A phenylalanine on a strand, with leucines and lysines nearby, is the landmark of this site on a YbaK/aminoacyl-tRNA synthetase-associated domain-containing protein from Bacteroidales.

The target sequence is: MKPEIYHTLDKLGIDYTSLEHSPIMTMEEGTMIAQKLNVTPCKNLFLVNKQKEYFLLLLSENKKLSAKSIAKQIDSSHLSFASDEDMKRLLSTTPGAVSILGLIYDNTNKVKLLIDKEIMRTDYIGCHPCENTYSLKLKTKDILDIFLPAIGHADFEEIDAD

The starting design, a 77-residue minibinder, is: GLSPEERFQKYARKLRRILKKRGLKASDEKIIEFVAHFQKQLLANGVDPDEIFPDDDDDDDDNDDFIYYNAKSYLEQ

The two are predicted to dock like this:
Amino acid sequence: MKPEIYHTLDKLGIDYTSLEHSPIMTMEEGTMIAQKLNVTPCKNLFLVNKQKEYFLLLLSENKKLSAKSIAKQIDSSHLSFASDEDMKRLLSTTPGAVSILGLIYDNTNKVKLLIDKEIMRTDYIGCHPCENTYSLKLKTKDILDIFLPAIGHADFEEIDAD
Amino acid sequence: GLSPEERFQKYARKLRRILKKRGLKASDEKIIEFVAHFQKQLLANGVDPDEIFPDDDDDDDDNDDFIYYNAKSYLEQ
Repeated sequence: MKPEIYHTLDKLGIDYTSLEHSPIMTMEEGTMIAQKLNVTPCKNLFLVNKQKEYFLLLLSENKKLSAKSIAKQIDSSHLSFASDEDMKRLLSTTPGAVSILGLIYDNTNKVKLLIDKEIMRTDYIGCHPCENTYSLKLKTKDILDIFLPAIGHADFEEIDAD
Repeated sequence: GLSPEERFQKYARKLRRILKKRGLKASDEKIIEFVAHFQKQLLANGVDPDEIFPDDDDDDDDNDDFIYYNAKSYLEQ
């Protein structure tokens, strides 16, 4: 239960649709939930480099992860997944529930947000409120123009995932 | 399509080639353990493991570094 996320959305006047479901364990389950919400599905990848710099990458579902290309674009050493311990410490989440909304917990701006260009053009984003049993539908514009600035992460980097 | 077992063995073969090329030694037991771990990790992140391990033929695969550094981190814990 992450009441801080809902309080922040409400305080900012950001509308959302909420869907309760079983934990998402497969790609097919995730696609089905996104279809129910009528949102473009995206991947939320929590990554780290050799210097212990952390990145949250939002990648369109139809794009393959190219860790080499992303590292090059952001001028980073080789990337790997951040650990479960890092997820809990930095984003107050667990595997399968990583979310852009979890950036409210990154009080010291340790996590750099990377957003695929294609996601920037969507009308809606589906994301977890850091729990794998709920999915929220939010306007992309509300996330980019209201939410991220309000939580101190307006300086995200746009990437080309292909 | 490949069966889940055939896919697992494909991933293990690719990892063995990557580790051999990079000089990181690991027992067959540790390779199997990591592939199982990494497969779960990819799925939890919404990444199809076949996207990471697609090619049997190319030494300079786009994600070989990603595989290697995840494996190195896991094996050196």

Every verdict on binding here comes from a predicted interface, so structures and outcomes alike are computed, not measured.

That phenylalanine is target Phe81. In the starting model, binder Phe38, Gln41, Leu42 and Asn45 gather around it from helix 2, while Phe66 and Asn70 reach it from helix 3. The acidic loop between these helices runs past target Lys43, Leu65, Ser66 and Ala67. All substitutions are in the binder, and each variant is built on and compared with the template, meaning the best design so far.

What follows from Gln41→Trp, at a helix 2 position that rests against target Phe81? The modelled interaction gets weaker, and the starting design remains the template. The tryptophan still meets Phe81 and also reaches target Asp84, Met87 and Pro95, while binder Asp62 gains a backbone hydrogen bond with target Lys68. These added contacts do not explain the loss, though the polar glutamine may simply suit this spot better.

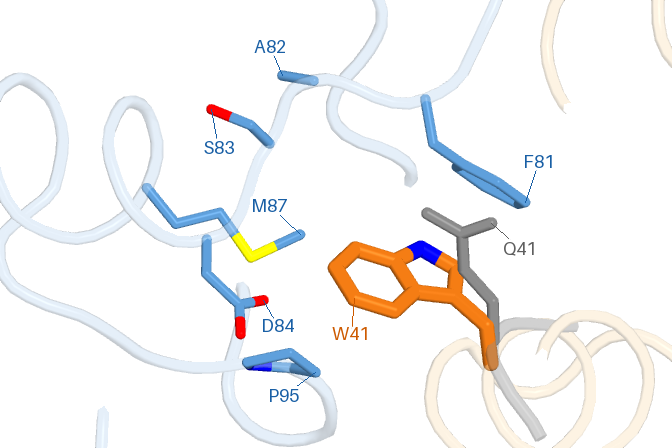
Gln41→Trp, with the old side chain in gray, the new one in orange and target residues including Phe81, Asp84, Met87 and Pro95 in blue. Dashes in these pictures mark polar contacts in a single prediction; the description keeps to bonds found in a majority of the models.

Binder Leu42 also leans on target Phe81, so how does Leu42→Phe fare? Predicted affinity decreases, and the leucine stays. The new ring touches the same target residue, and binder Asn45 picks up a hydrogen bond to the backbone of target Phe46. Aromatic rings can pair well, but leucine probably fits this space more comfortably.

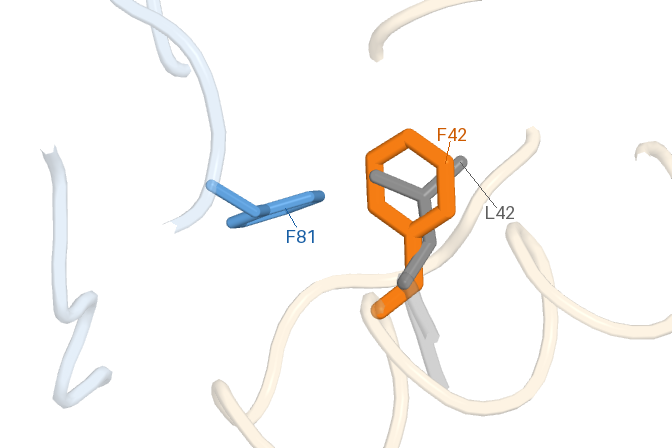
Leu42→Phe beside target Phe81.

What does Gly46→Tyr do in the loop, where the glycine only grazes target Met27 and Lys43? Predicted affinity is about the same, so the template is unchanged. The tyrosine lies against target Met27, Gly30 and Lys43, and binder Val47 now meets Lys43 too. Any benefit may be offset by losing glycine's backbone freedom just after the helix.

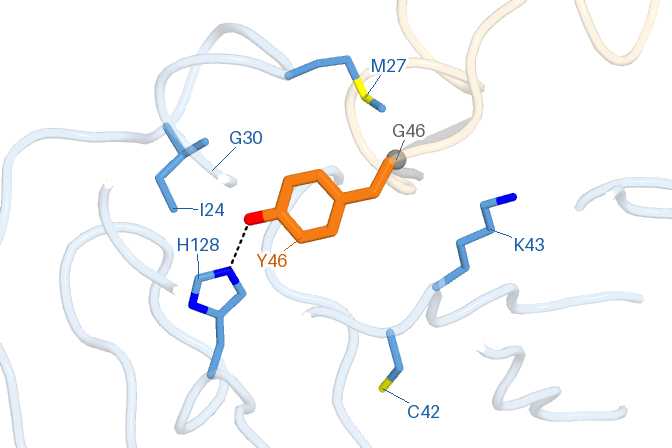
Gly46→Tyr among target residues including Met27, Gly30 and Lys43.

Binder Gln41 touches target Phe81, and binder Asn63 hydrogen-bonds from the loop to the backbone of target Leu65 and Ala67. What happens when Gln41→Leu and Asn63→Tyr come together? The modelled interaction weakens, and neither is kept. Leu41 contacts target Phe81 and Pro95, while Tyr63 retains the bond to Leu65 but loses the one to Ala67.

Elsewhere, binder Leu43 reaches target Met27 and the loop gains hydrogen bonds to the target backbone, but binder Val47, Ile52 and Phe66 lose their packing against target Leu45, Leu65 and Leu47, respectively. That loosening of hydrophobic contact could account for the result, although the blame cannot be assigned to either substitution alone.

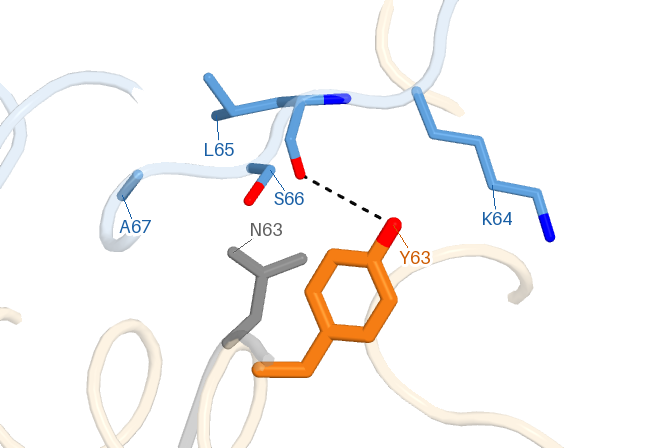
Asn63→Tyr alongside target Lys64, Leu65, Ser66 and Ala67.

How does the design respond to Asn45→Ala, where helix 2 sits against target Leu45 and Phe81? The modelled interaction gets stronger, and this variant becomes the template. Alanine keeps both contacts, and its backbone forms a hydrogen bond with the backbone of target Asn44. Binder Leu43 also settles against target Met27, and binder Val47 against target Lys43. A small, nonpolar, helix-favoring residue plausibly lets the helix seat more closely, without the cost of burying an amide on a hydrophobic surface.

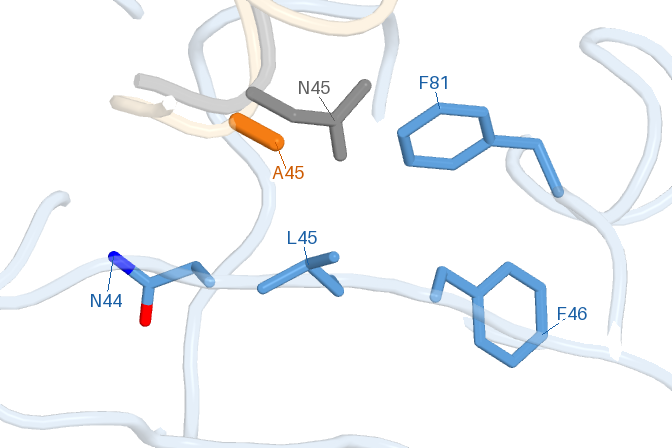
Asn45→Ala with target Asn44, Leu45, Phe46 and Phe81.

Does Asp60→Glu matter, at a loop position with no lasting contact with the target? Predicted affinity holds steady, and the aspartate is retained. The longer acid finds no partner either. Binder Glu51 stops resting against target Lys64, apparently at little cost.

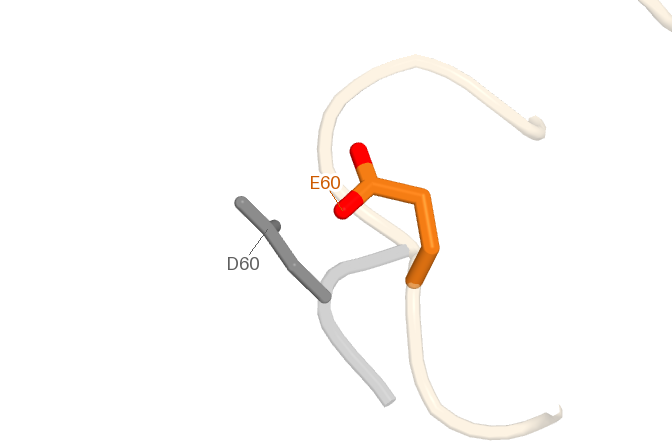
Asp60→Glu, with no target residue near enough to draw.

Binder Ile52 in the loop lies against target Leu65, and binder Tyr69 in helix 3 against target His78. What comes of combining Ile52→Val with Tyr69→Glu? Predicted affinity increases, and both join Ala45 in the template. Glu69 stays against His78 and adds a salt bridge to target Lys50, whereas the shorter Val52 only brushes Leu65. Binder Asp62 also gains a backbone hydrogen bond with target Lys68. The new charge pair is an appealing explanation, but neither substitution is tested alone, so the credit belongs to the combination.

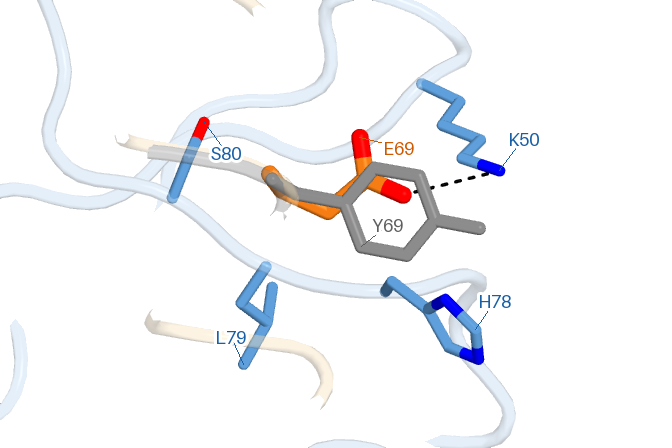
Tyr69→Glu with target Lys50, His78, Leu79 and Ser80.

What about Lys10→Leu in helix 1 together with Asp58→Tyr in the loop, where neither original residue engages the target? The modelled interaction is essentially unchanged, and the pair is set aside. Neither new side chain makes a stable contact, so the extra hydrophobic surface presumably goes unused.

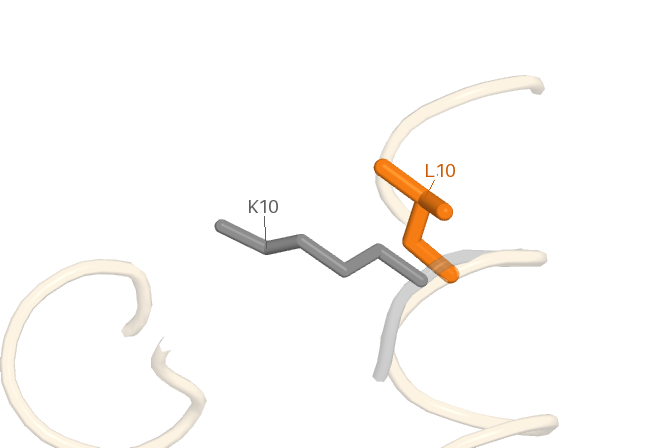
Lys10→Leu, with no target residue in drawing range.

Binder Arg7 in helix 1 has no regular partner on the target, so what is the effect of Arg7→Lys? Predicted affinity stays level, and the template keeps its arginine. Lysine preserves the positive charge and likewise remains out of contact.

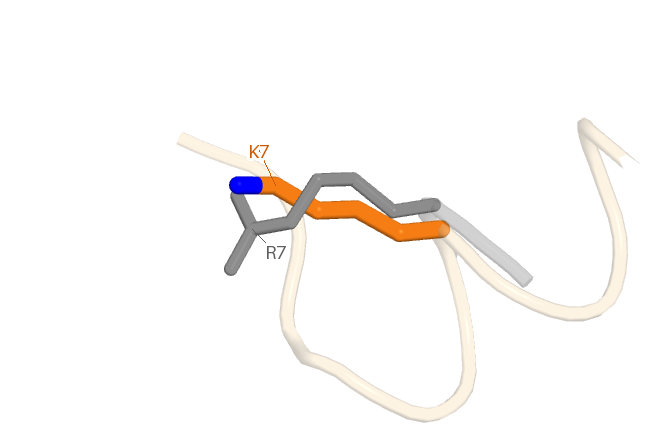
Arg7→Lys, too far from the target for any of its residues to appear.

How does Ser73→Lys turn out, given that this helix 3 serine makes no consistent target contact? The modelled interaction is about as strong as before, and the substitution is not adopted. The lysine does hydrogen-bond to target Ser80 and the backbone of Phe81, and binder Glu69 gains a hydrogen bond to target His78. These bonds may only just repay the cost of ordering a flexible side chain and removing water from it.

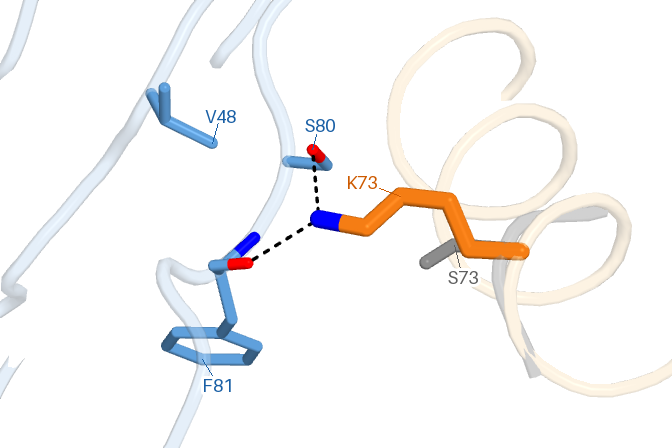
Ser73→Lys near target Val48, Ser80 and Phe81.

Binder Asp61 in the loop forms a salt bridge with target Lys68. What does Asp61→Thr bring? There is no appreciable shift in predicted affinity, and the template stands. Threonine gives up the bridge and makes no steady contact in its place, which suggests that this charge pair contributes little.

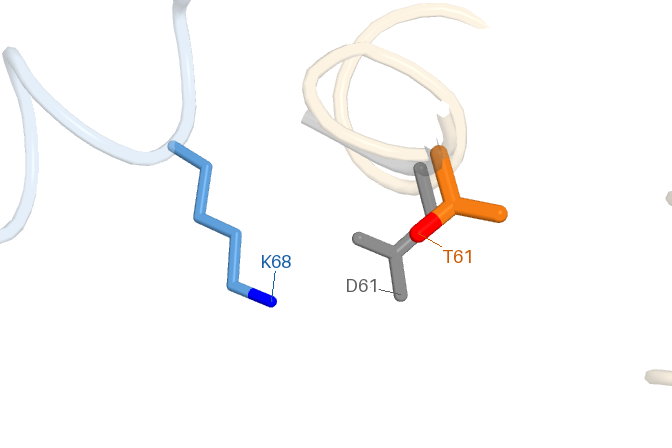
Asp61→Thr beside target Lys68.

What results from Gly1→Ser at the chain's start plus Gln9→Glu in helix 1, both outside the interface? The modelled interaction remains much as it is, and neither is carried forward. The new residues also stay clear of the target, so the added negative charge is probably too remote to attract its lysines.

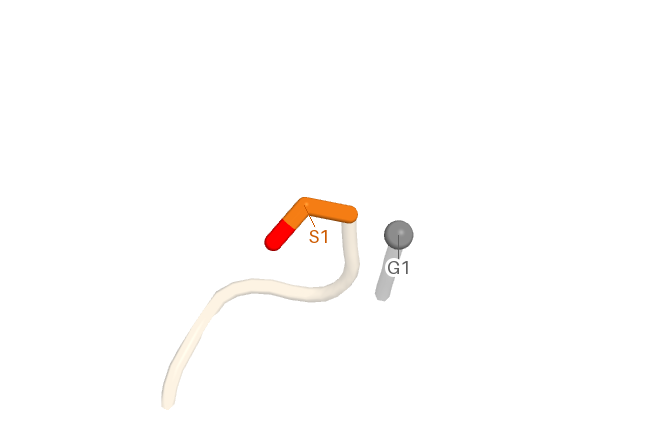
Gly1→Ser, with no target residue close enough to show.

Is predicted binding sensitive to Glu76→Gln, at a helix 3 position lacking a steady target partner? The variant roughly matches the template in predicted affinity and does not replace it. Glutamine finds no partner either, so the charge here seems unimportant to the interface.

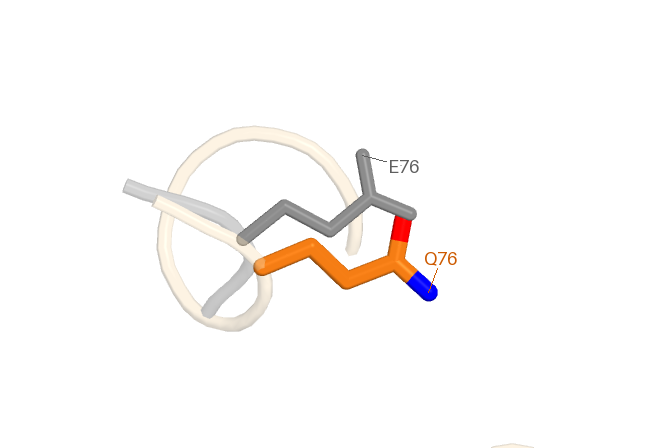
Glu76→Gln, with the target beyond drawing distance.

Binder Glu33 belongs to helix 2 but has no persistent contact with the target. Where does Glu33→Ala lead? It leaves the modelled interaction about the same and is not retained. Alanine is equally uninvolved, so this part of the helix appears to lie outside the binding surface.

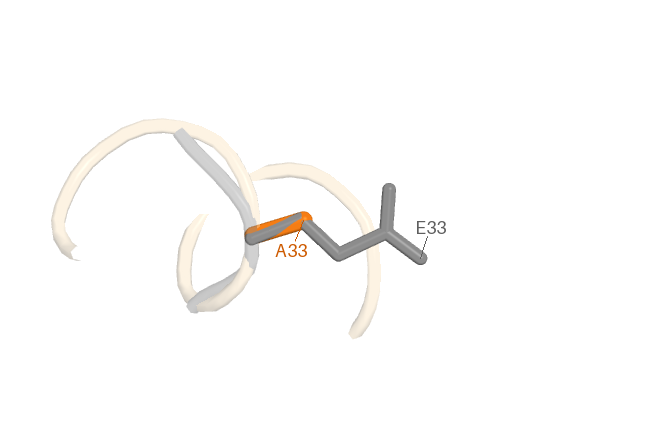
Glu33→Ala, without any target residue nearby to display.

What if Lys10→Leu and Glu76→Gln are paired, replacing residues that both sit apart from the target? Predicted affinity is again little changed, as in the earlier variants containing each, and the template is kept. Neither replacement establishes a contact.

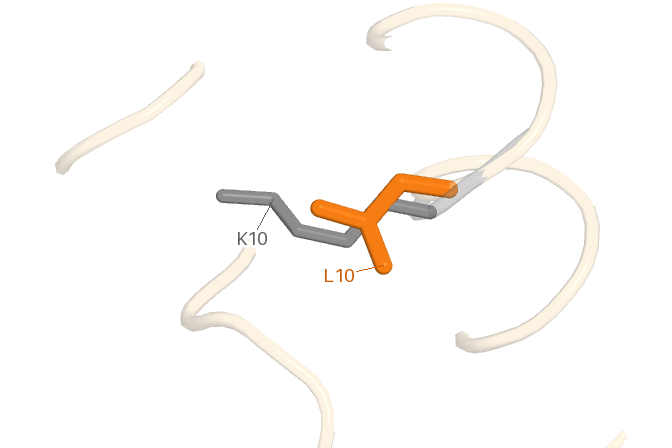
Lys10→Leu in the paired variant, with no target residue near enough to include.

How does Asp58→Tyr behave alone, starting from a loop aspartate with no stable hold on the target? The modelled interaction is comparable to the template's, so Asp58 stays. The ring finds no lasting contact, and the result argues against opposing effects having cancelled in its earlier pairing with Lys10→Leu.

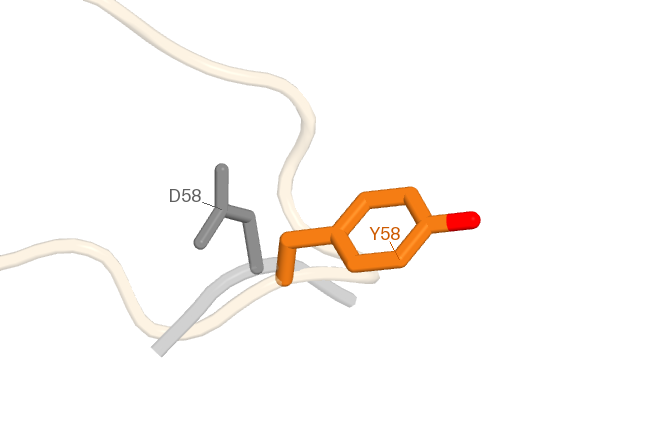
Asp58→Tyr, with no target residue within range of the view.

Binder Val47 in the loop nestles against target Lys43 and Leu45. What is the consequence of Val47→Ala? Predicted affinity decreases, and the valine is kept. Alanine only skims target Met27 and Lys43 and no longer reaches Leu45, although binder Asp48 now rests on Met27. Valine's branched side chain probably fills a space between the leucine and the lysine's hydrocarbon stem that a methyl group cannot.

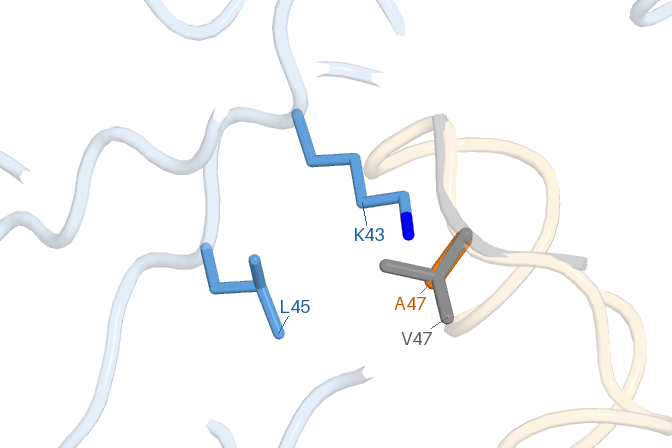
Val47→Ala next to target Lys43 and Leu45.

What happens with Ala44→Trp, where helix 2 meets target Pro95? The modelled interaction keeps roughly the same strength, and alanine remains in the template. Tryptophan covers target Pro95 and extends to Gly96. There seems to be room for bulk here, but little reward for laying it across this target loop.

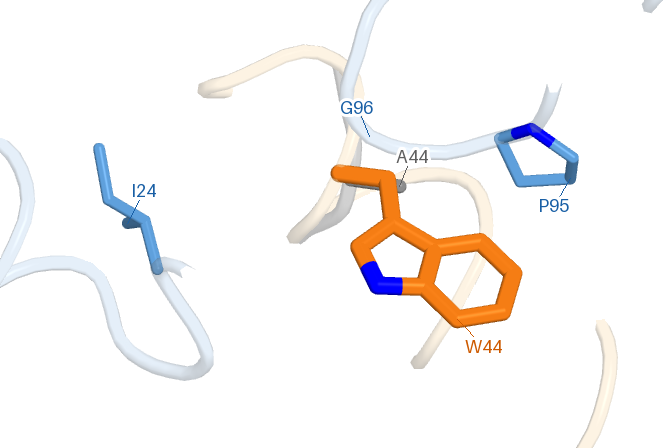
Ala44→Trp with target Ile24, Pro95 and Gly96.

How does Asp61→Ser compare, at the loop aspartate that pairs with target Lys68? Predicted affinity is about level, and the template is unaltered. Like threonine, serine loses the salt bridge and forms no regular contact, supporting the inference that this bridge is dispensable.

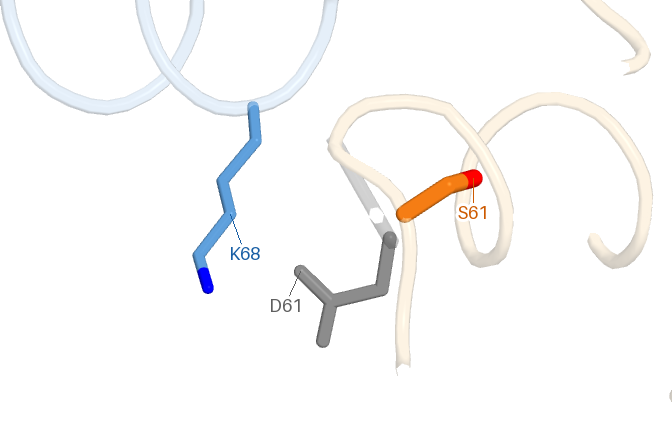
Asp61→Ser beside target Lys68.

The best design overall carries Asn45→Ala, Ile52→Val and Tyr69→Glu. Its modelled interaction is far stronger than that of the starting design, and its interface is predicted with confidence.

Its sequence is: GLSPEERFQKYARKLRRILKKRGLKASDEKIIEFVAHFQKQLLAAGVDPDEVFPDDDDDDDDNDDFIYENAKSYLEQ

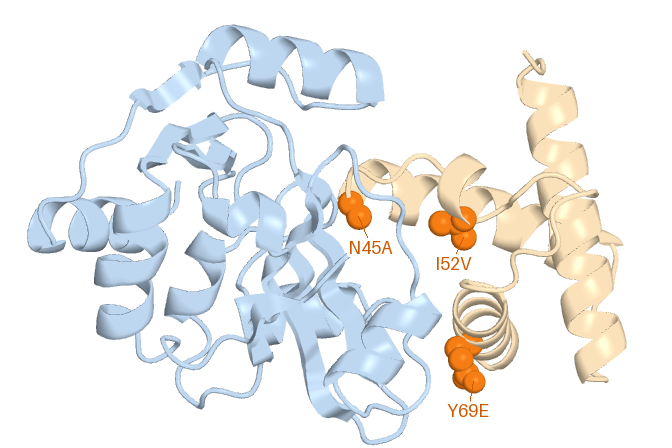
The whole final complex, with the target in pale blue, the binder in pale orange and the substituted side chains Ala45, Val52 and Glu69 as orange spheres.

The predictions favor a closely fitted, largely hydrophobic surface around target Phe81 and Leu45. On the binder, this means Phe38, Gln41 and Leu42 against the ring, a small alanine at position 45, and valine's bulk at position 47. Binder Leu43 extends the surface to target Met27, while binder Phe66, never varied, lies among target Leu47, Leu65, Leu79 and Phe81.

Around this core, the favored model uses polar side chains: binder Asp62 bonds to target Ser66, binder Asp65 to target His78, and binder Asn63 and Asn70 to the target backbone. The binder's acidic Glu51 and Glu69 pair with target Lys43 and Lys50, respectively, with the evidence for Glu69 coming only in company with Val52.

The predictions argue against tryptophan at binder position 41, phenylalanine at 42, alanine at 47, and Leu41 combined with Tyr63. They are largely indifferent to the substitutions tried away from the interface, to the salt bridge from position 61, and to extra contacts from positions 44, 46 and 73. For predicted affinity at this site, how well a side chain fits appears to matter more than how much of the target it touches.